A tryptophan on one of the target's helices marked the binding site, with leucines, arginines and a tyrosine nearby. Beyond them lay an acidic patch and a proline-rich loop. The target was a CopG domain DNA-binding protein from Herpetosiphonaceae, and its designed partner was a 73-residue minibinder.

Target sequence: MSDGFFTLPCRVVLPAEQRDRLERLCRARSMEVSDLVSELVVQYLDEVPDSALAEPIPEPYAPSLSEQLRQNERELRRLLMRQNQLGASAPGWLDNYVADVEREIAVLRRKLEG

Starting binder: SETVRAELADGVELVLEPRPDKPKRSRARVRSDGRWVPFIVPRSITLDQMQRAYDRAGADDVADAALDVMLAQ

Computed backbone of the complex, before any changes:
Amino acid sequence: MSDGFFTLPCRVVLPAEQRDRLERLCRARSMEVSDLVSELVVQYLDEVPDSALAEPIPEPYAPSLSEQLRQNERELRRLLMRQNQLGASAPGWLDNYVADVEREIAVLRRKLEG
Amino acid sequence: SETVRAELADGVELVLEPRPDKPKRSRARVRSDGRWVPFIVPRSITLDQMQRAYDRAGADDVADAALDVMLAQ
């Protein structure tokens, strides 16, 4: 058994029917309520992806139109380099994605002119 | 869909933000050494692909590596 266990004090508030069911189940299984709750929490946490555990981002990310344009232009350069390297072997999704990025650049340039 | 957040390594965070107005794209950001590096990735990229990209190239080159990982599929 791991030495890493510790106690989290908490209050579990349940409708009376559910409290009764929980206590009856624990008696049938010869376990403490706290043991069953711990088991359920561990089972749930085992299914939580690590991404859900990440800390919130400290500031919102809202790039300016100029930043958006620069990011799209950098992405386009990366994509065009791969299109050139792959030639006729380039997958269709790459060609479609290039077209989408080119459309976004045109939109952003128009917005910055106005 | 929803913004995805993950830790690629100790102290290295990833945020993938799907663009509802751009069905083929996500905004990506990687935080390393207290600095965010933003880039754009295809919407279909997975966390596993981003992890592989980071493992190959580190934070500074992850955008290029992500594209290469996707092209290898």
């Amino acid at each position: 058994m791991s030495d890493g266990f510790f106690t989290l004090p908490c209050r579990v508030v349940l409708p009376a029917e559910q409290r009764d069911r929980l206590e009856r189940l624990c008696r049938a299984r010869s376990m403490e309520v706290s043991d069953l709750v711990s088991e359920l929490v561990v089972q749930y946490l085992d299914e939580v992806p690590d991404s859900a555990l990440a800390e919130p981002i400290p500031e919102p990310y809202a790039p300016s139109l100029s930043e958006q344009l620069r990011q799209n232009e950098r992405e386009l350069r990366r994509l065009l380099m791969r299109q050139n390297q792959l030639g006729a072997s380039a997958p269709g999704w790459l060609d479609n994605y290039v077209a989408d990025v080119e459309r976004e650049i045109a939109v952003l340039r128009r917005k910055l002119e106005g | 869909s929803e913004t995805v957040r993950a830790e690629l390594a100790d102290g290295v965070e990833l945020v993938l933000e799907p663009r509802p107005d751009k069905p083929k794209r996500s905004r990506a950001r990687v935080r390393s050494d207290g600095r965010w590096v933003p880039f754009i990735v295809p919407r279909s990229i997975t966390l596993d692909q981003m992890q592989r990209a980071y493992d190959r190239a580190g934070a500074d080159d992850v955008a290029d590596a992500a594209l290469d990982v996707m092209l290898a599929q």

Every structure and binding outcome here was computed, and none was measured.

At the start, the binder's second helix set Leu67, Met70 and Leu71 against the area around target Trp93, while its Asp64 and Asp68 formed salt bridges with target Arg82. The binder's strands covered target Tyr97 and the loop from Ile57 to Pro63. Each variant was a single edit to the template, meaning the best design so far.

## Variant 1: Ala6Tyr

Applied to the template, Ala6Tyr was predicted to be binding-neutral. Neither side chain made steady target contact from this spot on the first strand. Binder Arg29 gained a hydrogen bond to the backbone of target Glu59, but the edit was not kept.

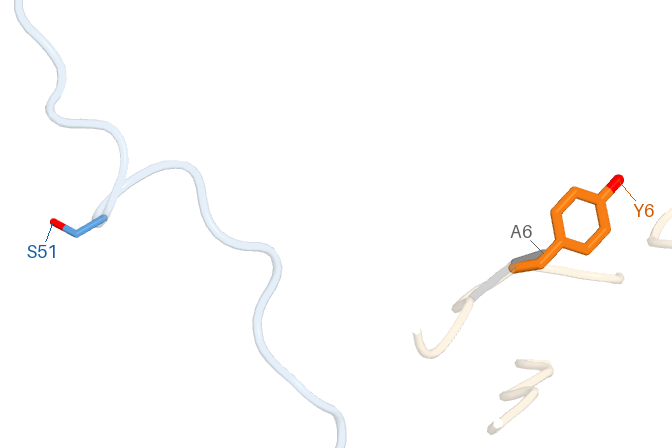
Ala6Tyr near target Ser51, with the old side chain in gray, the new one in orange and the target in blue. These views use one predicted model apiece and draw its polar contacts as dashes; the text goes by what most predictions agree on, which may be fewer bonds.

## Variant 2: Arg29Ala

Arg29Ala yielded a binder expected to grip less firmly than the template, and was dropped. On the third strand, arginine had rested against target Tyr61, whereas alanine touched Ile57 instead. Contacts with target Pro63 and Asn72 also disappeared. A methyl group was probably too short to cover the tyrosine ring.

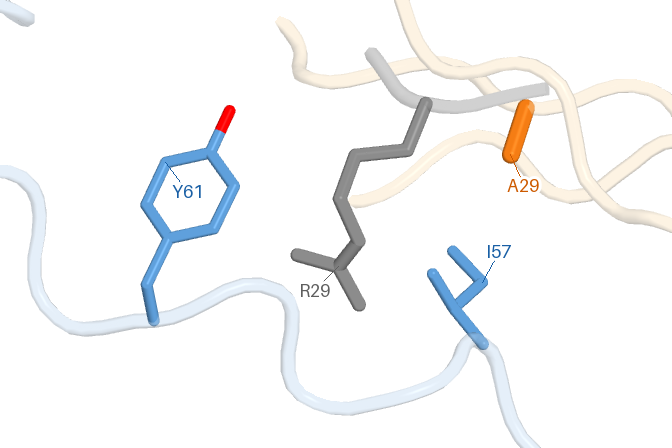
Arg29Ala with target Ile57 and Tyr61.

## Variant 3: Pro42Val

Predicted affinity for Pro42Val went down. The fourth-strand proline had lain against target Tyr97, and with valine the binder could not be placed reliably. Proline's ring may have both fixed the backbone and fitted the aromatic surface. Proline stayed.

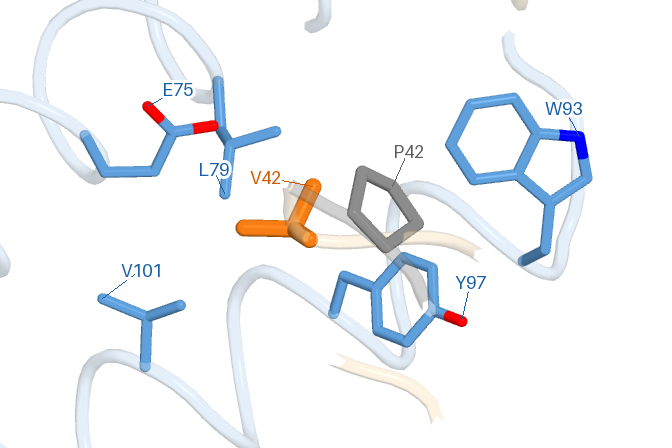
Pro42Val with target Leu79, Trp93 and Tyr97.

## Variant 4: Gln49Met

Gln49Met was modelled as likely tighter than the template, and was carried forward. Neither residue made steady target contact from the first helix, although binder Ala63 now met target Arg78. The benefit may have been indirect, as the contacts gave no clear cause.

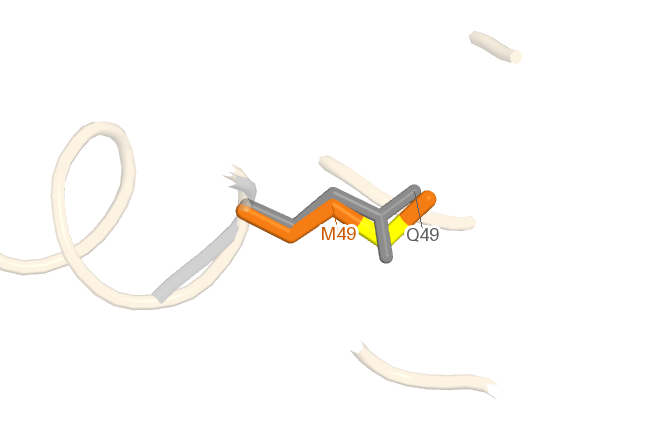
Gln49Met, with the old binder overlaid on the new pose and no target residue close enough to draw.

## Variant 5: Arg29Phe

Arg29Phe made little difference to predicted binding, so the template stood. Phenylalanine kept the contact with target Tyr61, suggesting that a ring could stand in for arginine's flat end here. The binder shifted, however, losing the salt bridge from its Arg19 to target Glu104 and the contact from its Pro38 to target Gln71.

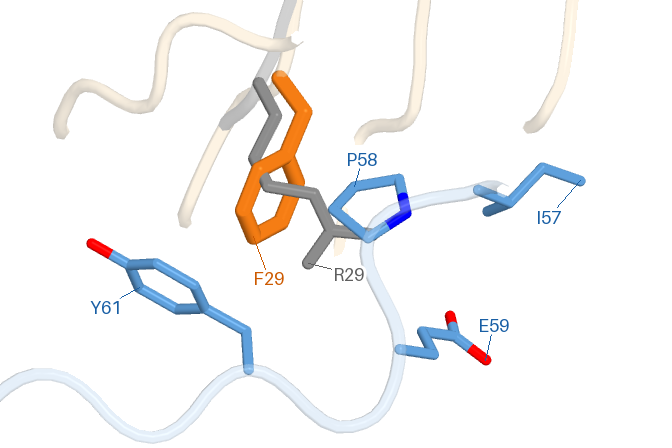
Arg29Phe beside target Ile57, Pro58, Glu59 and Tyr61.

## Variant 6: Leu67Ser

Leu67Ser gave a binder predicted to hold far less firmly, and was discarded. From the second helix, leucine had nestled against target Arg78, Leu79 and Arg82, while serine left no dependable bound arrangement. Arginine stems offer greasy surface much as leucine does, and a small polar side chain probably could not cover it.

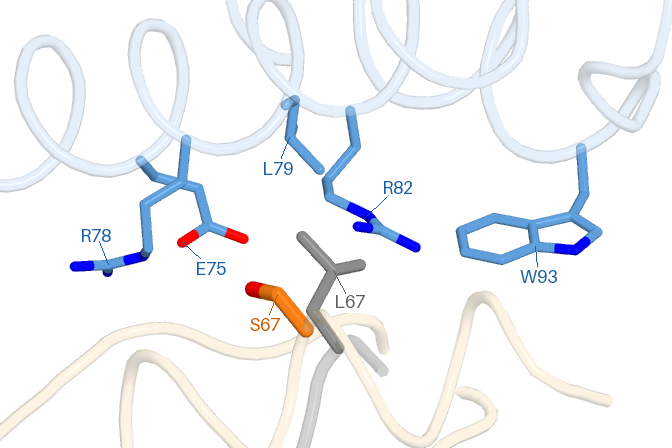
Leu67Ser with target Arg78, Leu79 and Arg82.

## Variant 7: Lys24Leu

Computed affinity rose with Lys24Leu, which joined the template. The loop lysine had formed a salt bridge with target Asp100. Leucine leaned against that aspartate instead, while binder Arg25 took over the salt bridge and hydrogen-bonded to the aspartate's backbone. This exchange apparently outweighed losing binder Arg19's bridge to target Glu104 and Arg25's contact with target Tyr97.

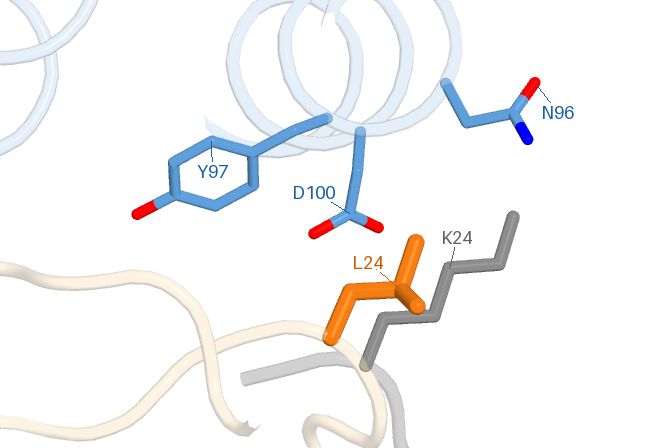
Lys24Leu with target Asn96, Tyr97 and Asp100.

## Variant 8: Phe39Trp

Phe39Trp was predicted to bind more loosely than the template, and was set aside. Both rings only grazed target Arg78 from the fourth strand. Elsewhere, binder Arg25 lost its salt bridge to target Glu104, and binder Arg27 and Arg29 left target Pro63 and Tyr61. The larger ring may have disturbed how the sheet sat.

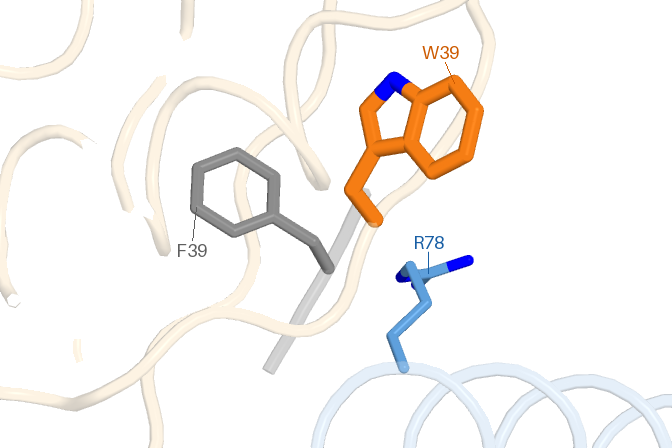
Phe39Trp near target Arg78.

## Variant 9: Glu13Leu

Applied to the template, Glu13Leu favored predicted binding and was adopted. This second-strand position had no lasting target contact before or after. Binder Arg25 returned to target Tyr97, while both it and binder Ile40 let go of target Asn72. Leucine may have suited the strand better, but the contacts did not establish why.

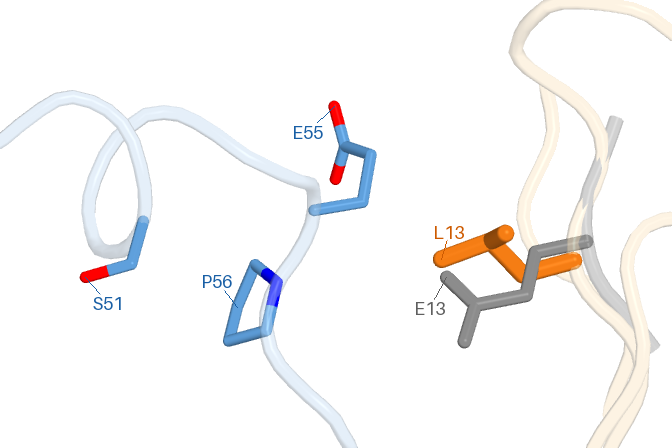
Glu13Leu with target Ser51, Glu55 and Pro56.

## Variant 10: Val41Met

Val41Met weakened the modelled grip and was not kept. The fourth strand's backbone hydrogen bond to target Tyr97 survived, and contacts with target Asn72 returned. However, binder Arg25 lost its bridge to target Glu104, and binder Pro38 left target Gln71. Valine, branched close to the backbone, probably held the strand in shape better.

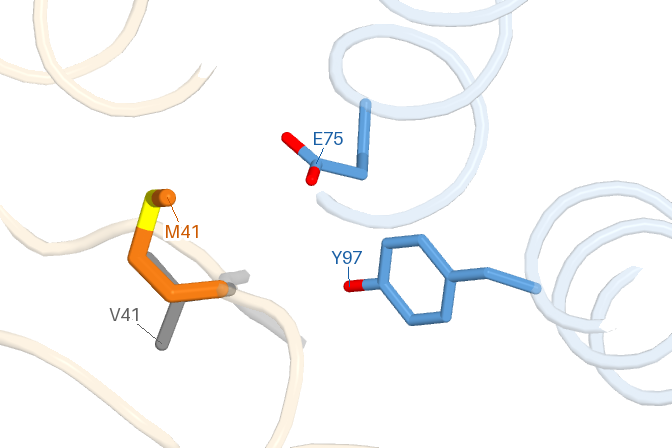
Val41Met with target Glu75 and Tyr97.

## Variant 11: Arg29Phe

Predicted affinity fell when Arg29Phe was tried on the updated template, so arginine remained. The ring touched target Ile57 as well as Tyr61, and Asn72 contacts returned. But binder Arg25 lost its contact with target Tyr97 and its bridge to Glu104, and binder Arg27 left target Pro63. The effect of this once neutral edit seemed to depend on the surrounding sequence.

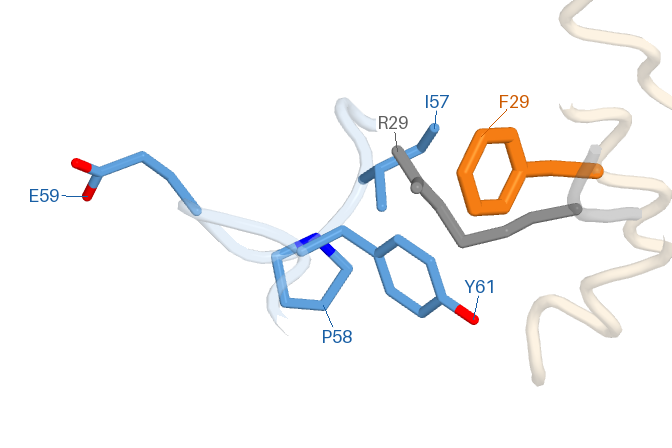
Arg29Phe with target Ile57, Pro58, Glu59 and Tyr61.

## Variant 12: Arg27Trp

Arg27Trp was computed to bind about on par with the template, and was not adopted. Arginine had touched target Pro63 from the third strand, and tryptophan also reached Tyr61, Gln68 and Gln71. Binder Glu17 and Leu24 gained contacts too, while binder Pro38 lost target Gln71. The broader footprint brought no clear advantage.

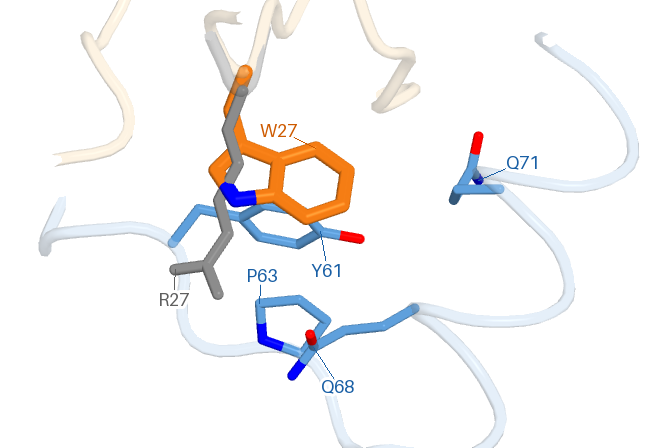
Arg27Trp among target Tyr61, Pro63, Gln68 and Gln71.

## Variant 13: Ser32Ala

Ser32Ala was neutral for predicted binding, leaving the template unchanged. Neither residue engaged the target steadily from the third strand, and a new contact between binder Arg31 and target Glu55 made no evident difference.

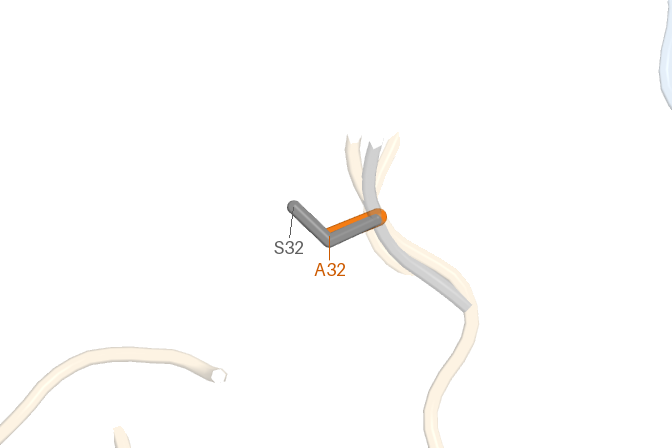
Ser32Ala, with the old binder overlaid on the new pose and no target residue within drawing range.

## Variant 14: Val4Thr

Val4Thr produced a binder expected to hold less firmly, and was dropped. Neither residue had steady target contact, and binder Arg25 and Ile40 regained target Asn72, so the interface did not explain the decline. A hydroxyl may have unsettled the first strand's packing within the binder.

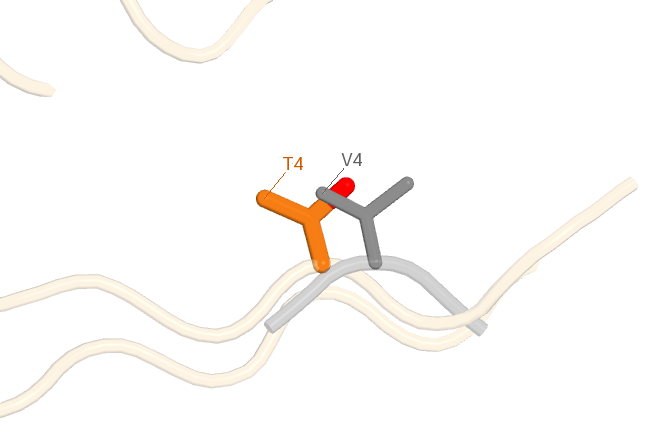
Val4Thr, with no target residue near enough to show.

## Variant 15: Ala59Pro

Predicted affinity stayed about the same with Ala59Pro, which was not carried forward. This loop position remained off the interface, though binder Arg31 picked up target Glu55. The loop seemed to tolerate a stiffer backbone.

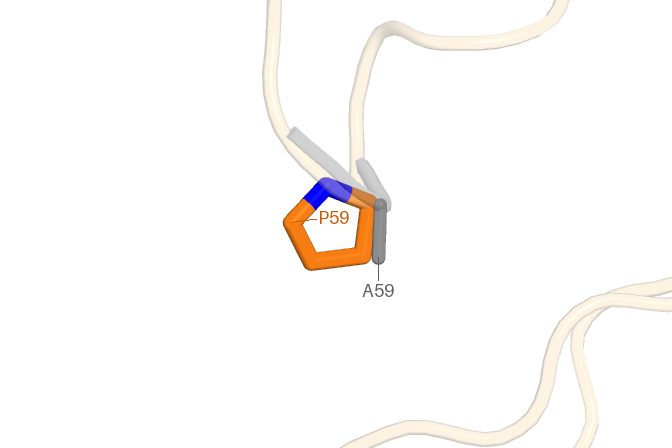
Ala59Pro, with no target residue close enough to appear.

## Variant 16: Leu71Tyr

Leu71Tyr was modelled as far looser than the template, and was discarded. This second-helix leucine had sat among target Arg82, Leu86, Pro91 and Trp93. With tyrosine, no trustworthy placement emerged. The largely hydrophobic pocket probably could not accommodate a long, rigid ring with a polar tip.

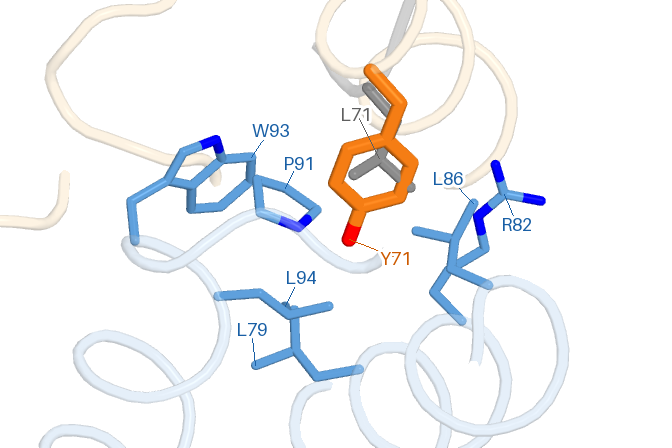
Leu71Tyr with target Arg82, Leu86, Pro91 and Trp93.

## Variant 17: Val41Lys

Val41Lys disfavored predicted binding, so valine stayed. The backbone hydrogen bond to target Tyr97 persisted, and binder Arg5 and Arg25 gained contacts, but binder Pro38 again left target Gln71. As with methionine, a long, flexible side chain may have supported the strand less well.

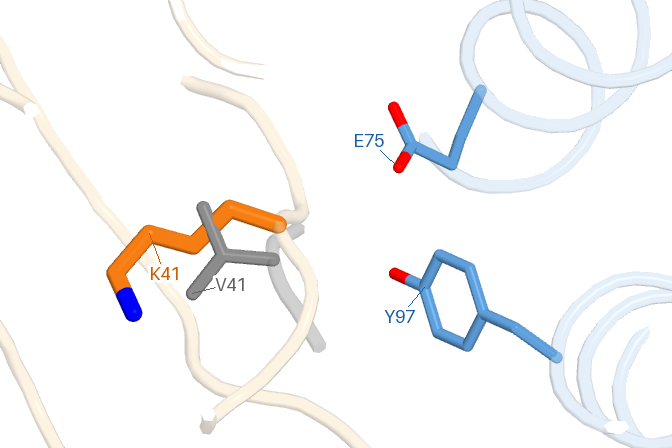
Val41Lys with target Glu75 and Tyr97.

## The resulting design

The best design was variant 9, which combined Gln49Met, Lys24Leu and Glu13Leu. It was predicted to bind far better than the starting binder, with a confidently modelled interface.

Final binder: SETVRAELADGVLLVLEPRPDKPLRSRARVRSDGRWVPFIVPRSITLDMMQRAYDRAGADDVADAALDVMLAQ

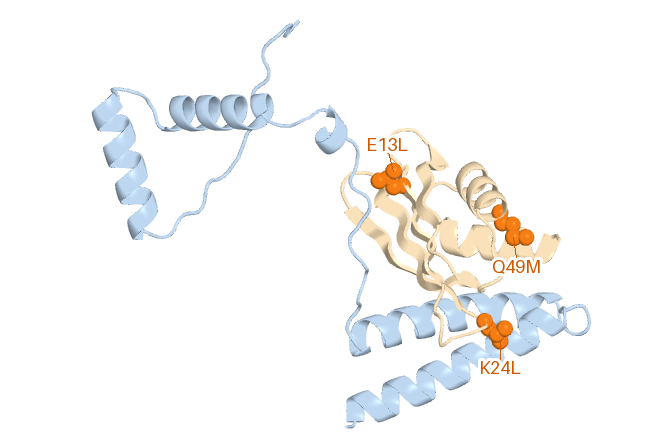
The final complex, with the target in pale blue, the binder in pale orange and the side chains changed by Glu13Leu, Lys24Leu and Gln49Met as orange spheres.

The predictions most strongly favored keeping leucines at binder positions 67 and 71, facing the patch around target Leu79 and Trp93. Beside them, binder Met70 touched Trp93, and the acidic Asp64 and Asp68 paired with target Arg82, though these three were never varied. At target Tyr97, the preference was for a compact Val41 and a rigid Pro42.

The target's acidic Asp100 and Glu104 were best met by binder Lys22 and Arg25, with leucine at position 24. Target Tyr61 and Pro63 suited the long side chains of binder Arg29 and Arg27, with tryptophan an equal alternative at 27. Away from direct contact, the predictions favored Leu13, Met49 and Val4.

They argued against a small polar residue at binder position 67, bulkier rings at 71 or 39, long flexible chains at 41, valine at 42, and alanine or, in the final context, phenylalanine at 29.